# Mutating a minibinder against an ester cyclase

The target was an ester cyclase from the Terrabacteria group, possibly a single domain of the full protein.

Target sequence: MPDTELERNKAVVRRMVDEVLNEGRLDAIDELYAPALAAGARRWIAPFRASFPDMHMDVVDLIAEGDKVVGRFTCSGTHLGEWLRDAPTGRRFEKVDEVYIFRLRAGRIIHAWGIEDTLGRLEQLGLR

The site combined a helical stretch (including G40, R43 and W44), strands (including H111 to E116), a loop (E82 to R85) and the helical residues T118 and L122. A 71-residue minibinder faced it mainly through helices 2 and 3.

Starting binder: MSAIKKLRKKQEEFAEQAKQGKLDNRAIKVKGMEVYEDFKEVEKEVKDKESEEFKELRDFIDELLRKYILR

Backbone model:
Amino acid sequence: MPDTELERNKAVVRRMVDEVLNEGRLDAIDELYAPALAAGARRWIAPFRASFPDMHMDVVDLIAEGDKVVGRFTCSGTHLGEWLRDAPTGRRFEKVDEVYIFRLRAGRIIHAWGIEDTLGRLEQLGLR
Amino acid sequence: MSAIKKLRKKQEEFAEQAKQGKLDNRAIKVKGMEVYEDFKEVEKEVKDKESEEFKELRDFIDELLRKYILR
């Protein structure tokens, strides 16, 4: 059934959010990402979680078509570690919008493109 | 080649790749994080942080962060 593969692709993205981002199971990256992307995903995710250890991503929408999943998310967290060149403020950001387009092959993410409301996050933290 | 010169070359290569539009938004952030982490390692080892060479390195990474990663 064509809809079964779309549901599997959405499930992979939901697992990435739940297990990797929200629960910090970074070893799940190797299950959910193609090998070529796994190191890059870890390079961004691990430092972000270190700086915002209580980060939480909510899935607002997941839309699948063909080999793609589009996700609309909101992210919240507390600035408890140095992020890039900014010392921790101890402040929270709430419900910062993120949109990503994932491509999947054989149940693994093979490409991701996205944008985040980085200015909004920085303004909430008092850094812009 | 000194650590500063080596890293400056890496910063320039990243900037060129990002400017050419050949990296999507996620790839820019991943490569930018790598370059930034390398700067932090050089910063730990540099004895003269007032040198023009080091200050130029720092100013360039700050520009790259603002222009490509924190936009």

Every structure and effect here was computed by prediction, and none was measured. Each variant was made from the best design so far, called the parent, and compared with it.

## 1. D24N, Y36E, I69W

For D24N, Y36E and I69W together, predicted binding was lower. In the parent, loop residue D24 hydrogen-bonded to target H111, Y36 in helix 2 lay against target L84 and R85, and I69 in helix 3 touched target W44. The variant had no reliable pose. Placing a glutamate near target E82 may have caused repulsion, but any of the mutations could have been responsible. None was kept.

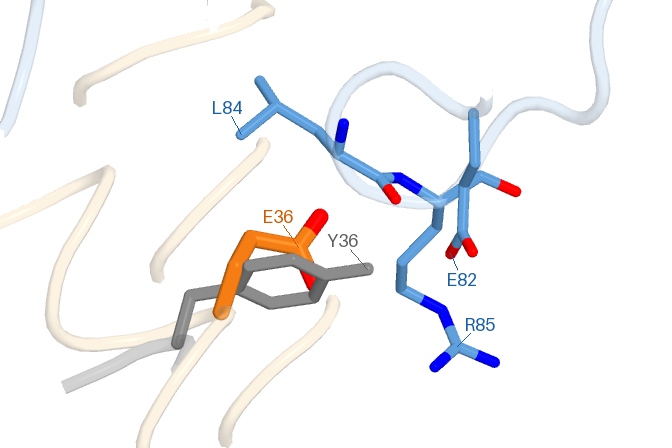
Y36E laid onto the parent's pose near target E82, L84 and R85, with the old side chain gray, the new one orange and target residues blue. These views use one predicted model apiece and draw its polar contacts as dashes; a bond that most other predictions lack is treated as absent in the text.

## 2. E34T, D62Y, L70E

With E34T, D62Y and L70E, modelled binding suffered. E34 had rested against target R43, D62 had formed a salt bridge with target R85, and L70, in the terminal loop, had contacted target L84, T118 and L122. No dependable pose emerged, and the parent stayed. Losing an ion pair and charging a greasy contact were both plausible costs.

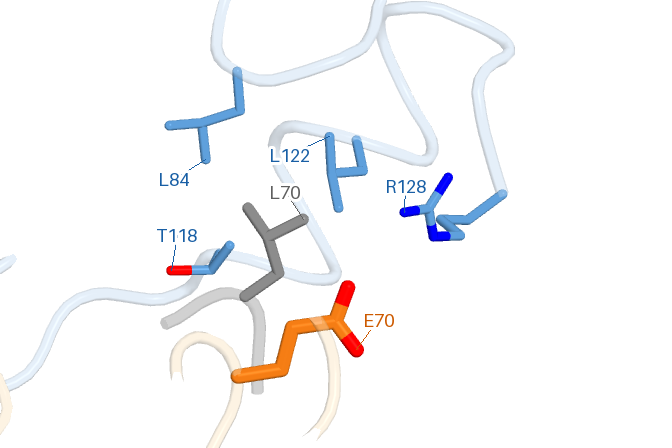
L70E laid onto the parent's pose beside target L84, T118, L122 and R128.

## 3. R71K

Introducing R71K gave steady predicted binding. The terminal arginine had only grazed target T118, while the lysine hydrogen-bonded to it through its backbone, something that needs no particular side chain. The positive charge was preserved either way, and the parent retained R71.

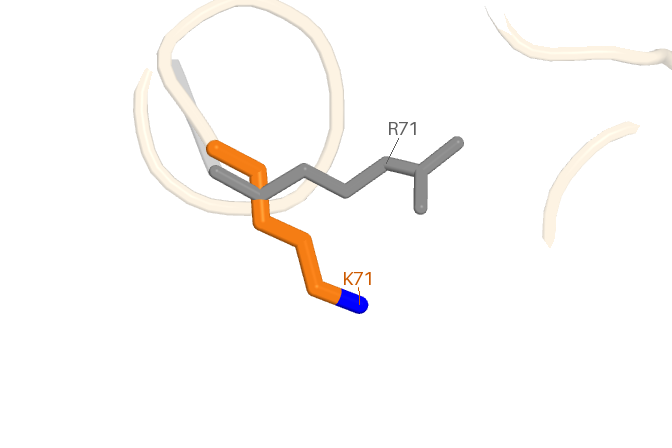
R71K, with no target residue close enough to be drawn.

## 4. F39M

Under F39M, computed binding was essentially unaffected. F39 in helix 2 had brushed target R85, and methionine made no lasting contact. Nearby, binder K40 gained a salt bridge to target E82 as binder Y36 lost its hydrogen bond there, so the shifts may have cancelled. The mutation was not kept.

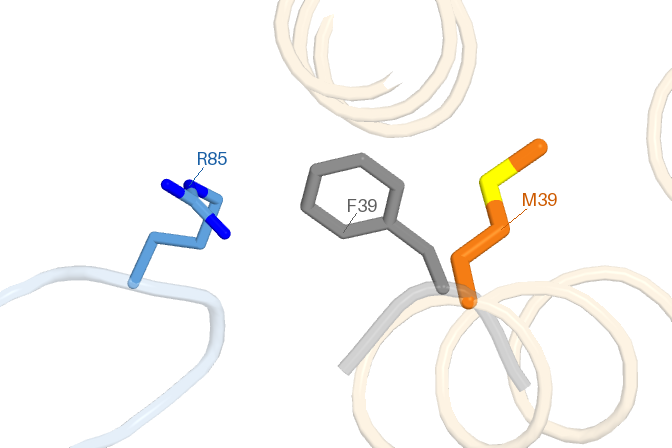
F39M near target R85.

## 5. L65I

The predicted verdict on L65I was an improved binder. Both side chains packed from helix 3 against target L84 and R85, so the contacts did not explain the gain. Isoleucine branches closer to the backbone and may have fitted this loop more snugly. The variant became the parent.

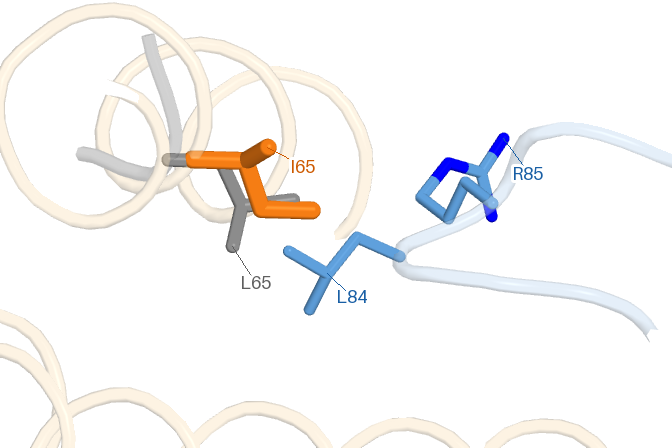
L65I against target L84 and R85.

## 6. R71E

The computed call for R71E was a large loss. In this parent, the backbone of R71 hydrogen-bonded to target T118; with glutamate, the complex could not be placed reliably. Since lysine had been tolerated, charge reversal near an acidic target was a likelier cause than loss of that backbone bond. R71 stayed.

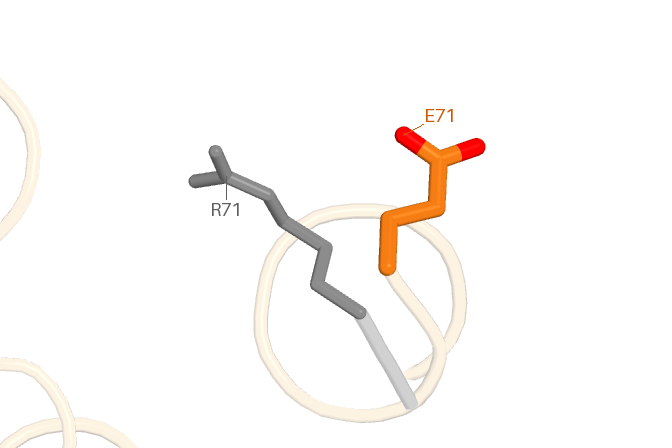
R71E, with no target residue near enough to be shown.

## 7. M33W, Y36Q, E43D

For M33W, Y36Q and E43D, all in helix 2, predicted binding was much lower. M33 had nestled among target R43, W44, P47, W83 and L84. Y36 had packed and hydrogen-bonded along the target's E82 to R85 loop, while binder E43 had merely skimmed target R85. The variant lacked a trustworthy pose and was dropped. Crowding at 33 or loss of the ring at 36 could have contributed.

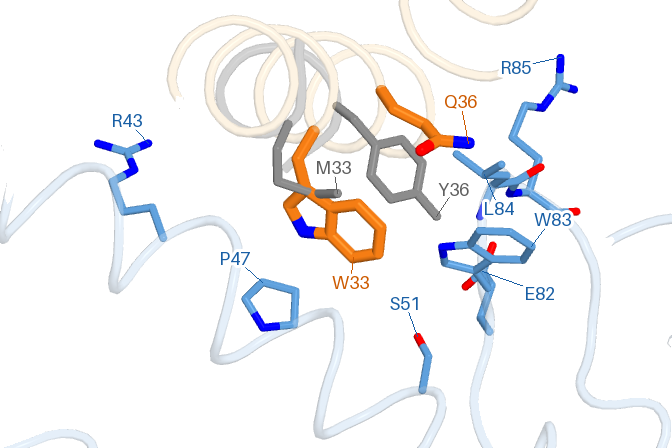
M33W and Y36Q with target R43, P47, S51, E82, W83, L84 and R85.

## 8. E37L

With E37L, modelled binding improved. Binder E37 in helix 2 had paired with target R43 in the starting design, but in this parent it only grazed target P47. Leucine packed on both, probably suiting the proline ring and the arginine's hydrocarbon stem. The pose also shifted: binder R26 gained contacts with target W113 and G114, while binder D24 and N25 lost hydrogen bonds. The benefit may therefore have been partly indirect. E37L was carried forward.

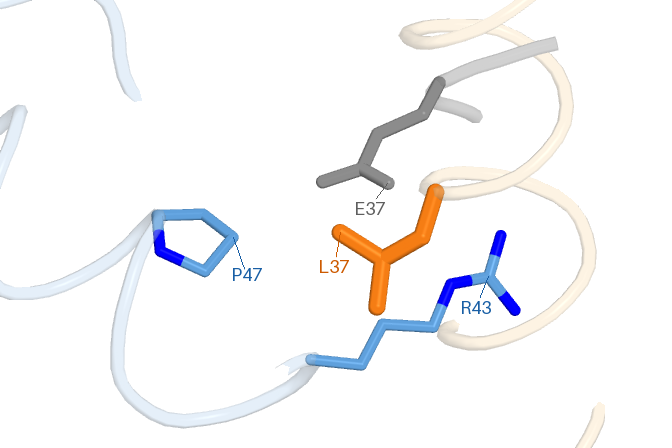
E37L beside target R43 and P47.

## 9. Y36L, D38W, K40R

Introducing Y36L, D38W and K40R gave far looser predicted binding. These helix 2 positions had all engaged the target: Y36 packed on L84 and hydrogen-bonded to its backbone, while D38 and K40 formed salt bridges with target R43 and E82, respectively. No credible pose remained. Leucine lacks tyrosine's hydroxyl and tryptophan cannot form an ion pair, but their effects could not be separated. The parent stood.

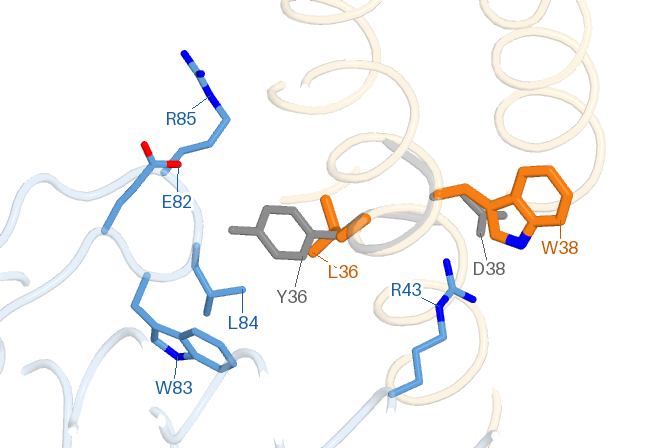
Y36L and D38W laid onto the parent's pose near target R43, E82, W83, L84 and R85.

## 10. I69L

Under I69L, computed binding was better. Isoleucine in helix 3 had packed on target L84, whereas leucine only lightly touched target L84 and T118, so local contacts did not account for the gain. Elsewhere, binder K29 gained a salt bridge with target E116, perhaps through a small change in seating. This variant became the parent.

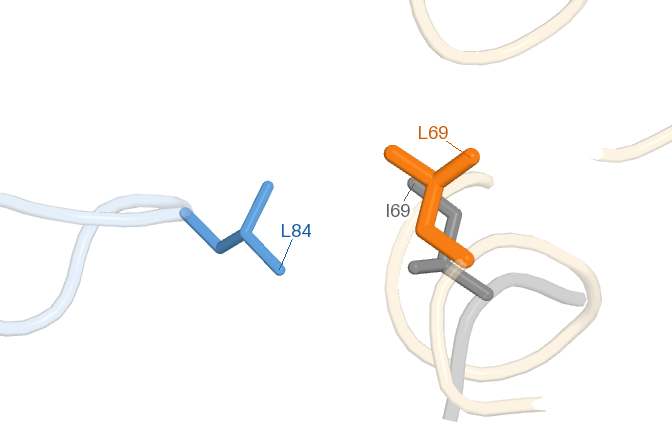
I69L near target L84.

## 11. M33W

The predicted verdict on M33W alone was a severely impaired binder. Methionine had packed against target W44 and L84, and tryptophan left no convincing pose. A rigid double ring was probably too bulky for a space that a flexible chain could follow. This mutation could have sufficed to cause the loss in variant 7, and it was discarded.

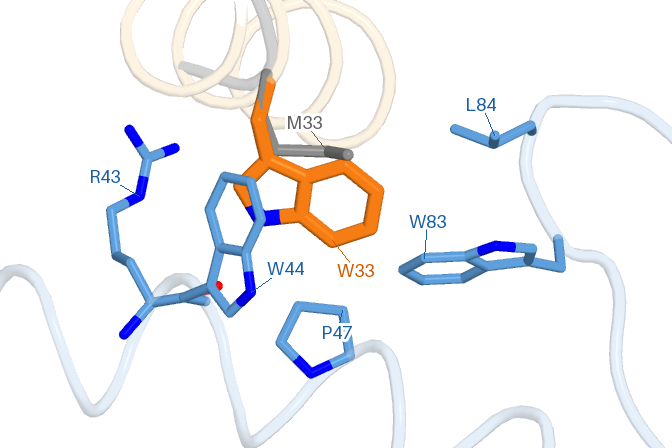
M33W laid onto the parent's pose among target R43, W44, P47, W83 and L84.

## 12. M33A

The computed call for M33A was a large loss. Alanine was presumably too short to reach target W44 and L84 as methionine had, and the pose again became uncertain. With both a larger and a smaller residue disfavored, the position appeared to need a hydrophobic chain of intermediate size. M33 stayed.

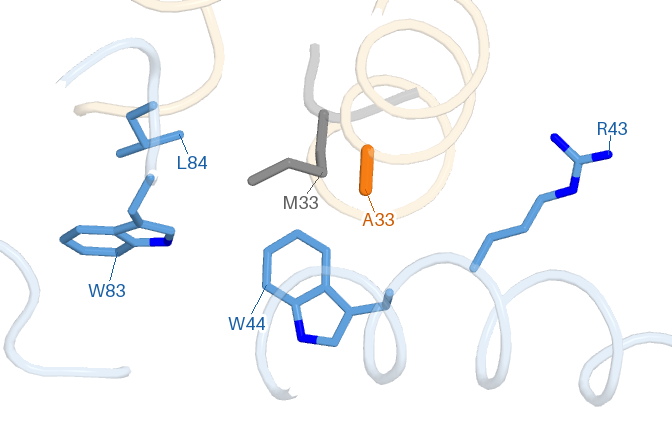
M33A with target R43, W44, W83 and L84.

## 13. Q11Y, R26F, V30S

For Q11Y, R26F and V30S, predicted binding was higher. Position 11 in helix 1 made no stable target contact before or after. In helix 2, R26 had contacted target W113 and G114 and paired with target E116; phenylalanine instead settled against target L37, G40, A41 and A112. Those glycine and alanine residues probably left room for a flat, nonpolar ring.

V30 had touched target W44, while serine sat against target G40. Binder N25 took over the contacts with target W113 and G114, although binder D38 lost its salt bridge. This comparison could not divide the credit, and all three mutations were carried forward.

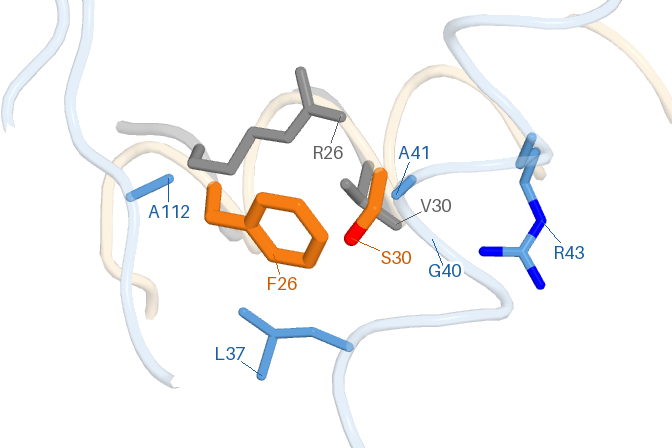
R26F and V30S, with the old binder laid onto the new pose, near target L37, G40, A41, R43 and A112.

## 14. S30V

With the reversion S30V, modelled binding suffered. Both residues touched target G40, but with valine, binder F26, M33 and L69 lost contacts with target G40, R43 and W44, respectively. The branched side chain may have held the helices slightly apart. Serine was retained, favored at least in the presence of F26.

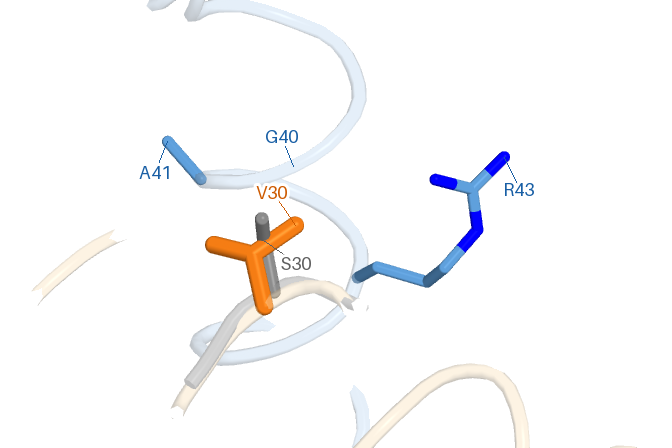
S30V facing target G40, A41 and R43.

## 15. F26I

Introducing F26I gave much looser predicted binding. Isoleucine still touched target A112 but lost phenylalanine's contacts with target L37, G40 and A41. Hydrophobicity alone seemed insufficient, and the ring's reach and flat shape probably mattered. F26 stayed.

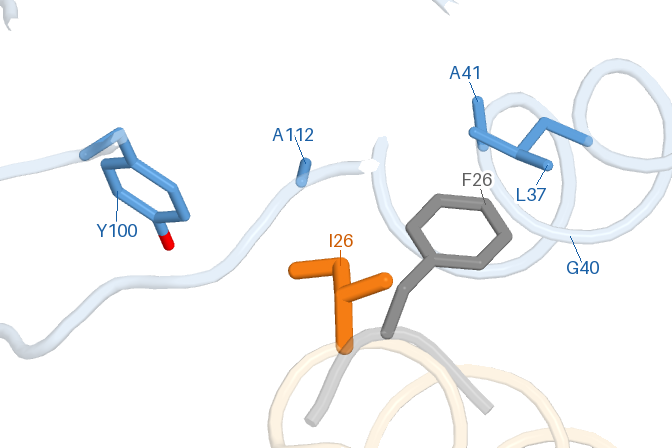
F26I with target L37, G40, A41, Y100 and A112.

## 16. Q17A

Under Q17A, computed binding was about the same. Neither residue at this helix 1 position made a persistent target contact, consistent with the neutral result. The parent was unchanged.

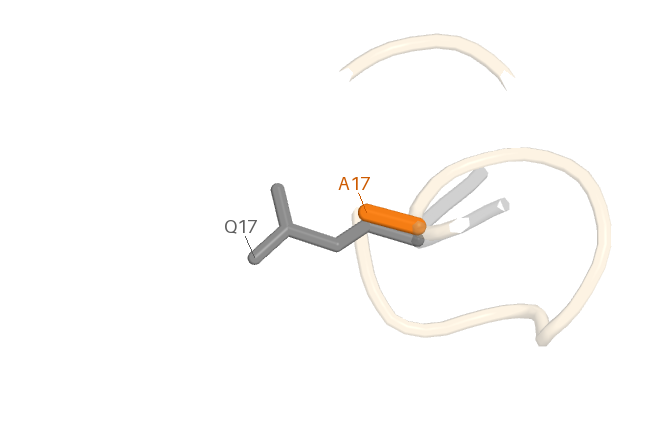
Q17A, with no target residue within drawing range.

## What this target wants from a binder

Variant 13 was the best design, carrying Q11Y, R26F, V30S, E37L, L65I and I69L. Its interface was confidently modelled, and its predicted binding was far better than that of the starting design.

Final binder: MSAIKKLRKKYEEFAEQAKQGKLDNFAIKSKGMEVYLDFKEVEKEVKDKESEEFKELRDFIDELIRKYLLR

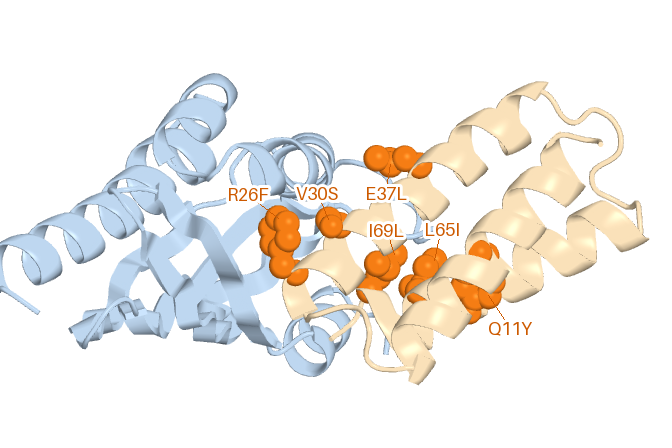
The final complex, with the target pale blue, the binder pale orange and side chains that differ from the start as orange spheres.

The predictions favored close nonpolar packing along binder helix 2: an aromatic ring at 26 against target L37, G40, A41 and A112, a small serine at 30 over target G40, methionine at 33 beside target W44, and leucine at 37 against target R43 and P47. In helix 3, they favored isoleucine at 65 and leucine at 69, both near target L84.

Polar contacts surrounded this core, with binder K29, K40 and D62 pairing with target E116, E82 and R85, respectively. Binder Y36 and L70 also packed on target L84, although none of these residues was mutated alone.

The predictions argued against tryptophan or alanine at binder position 33, isoleucine at 26, valine at 30 alongside F26, and glutamate at 71.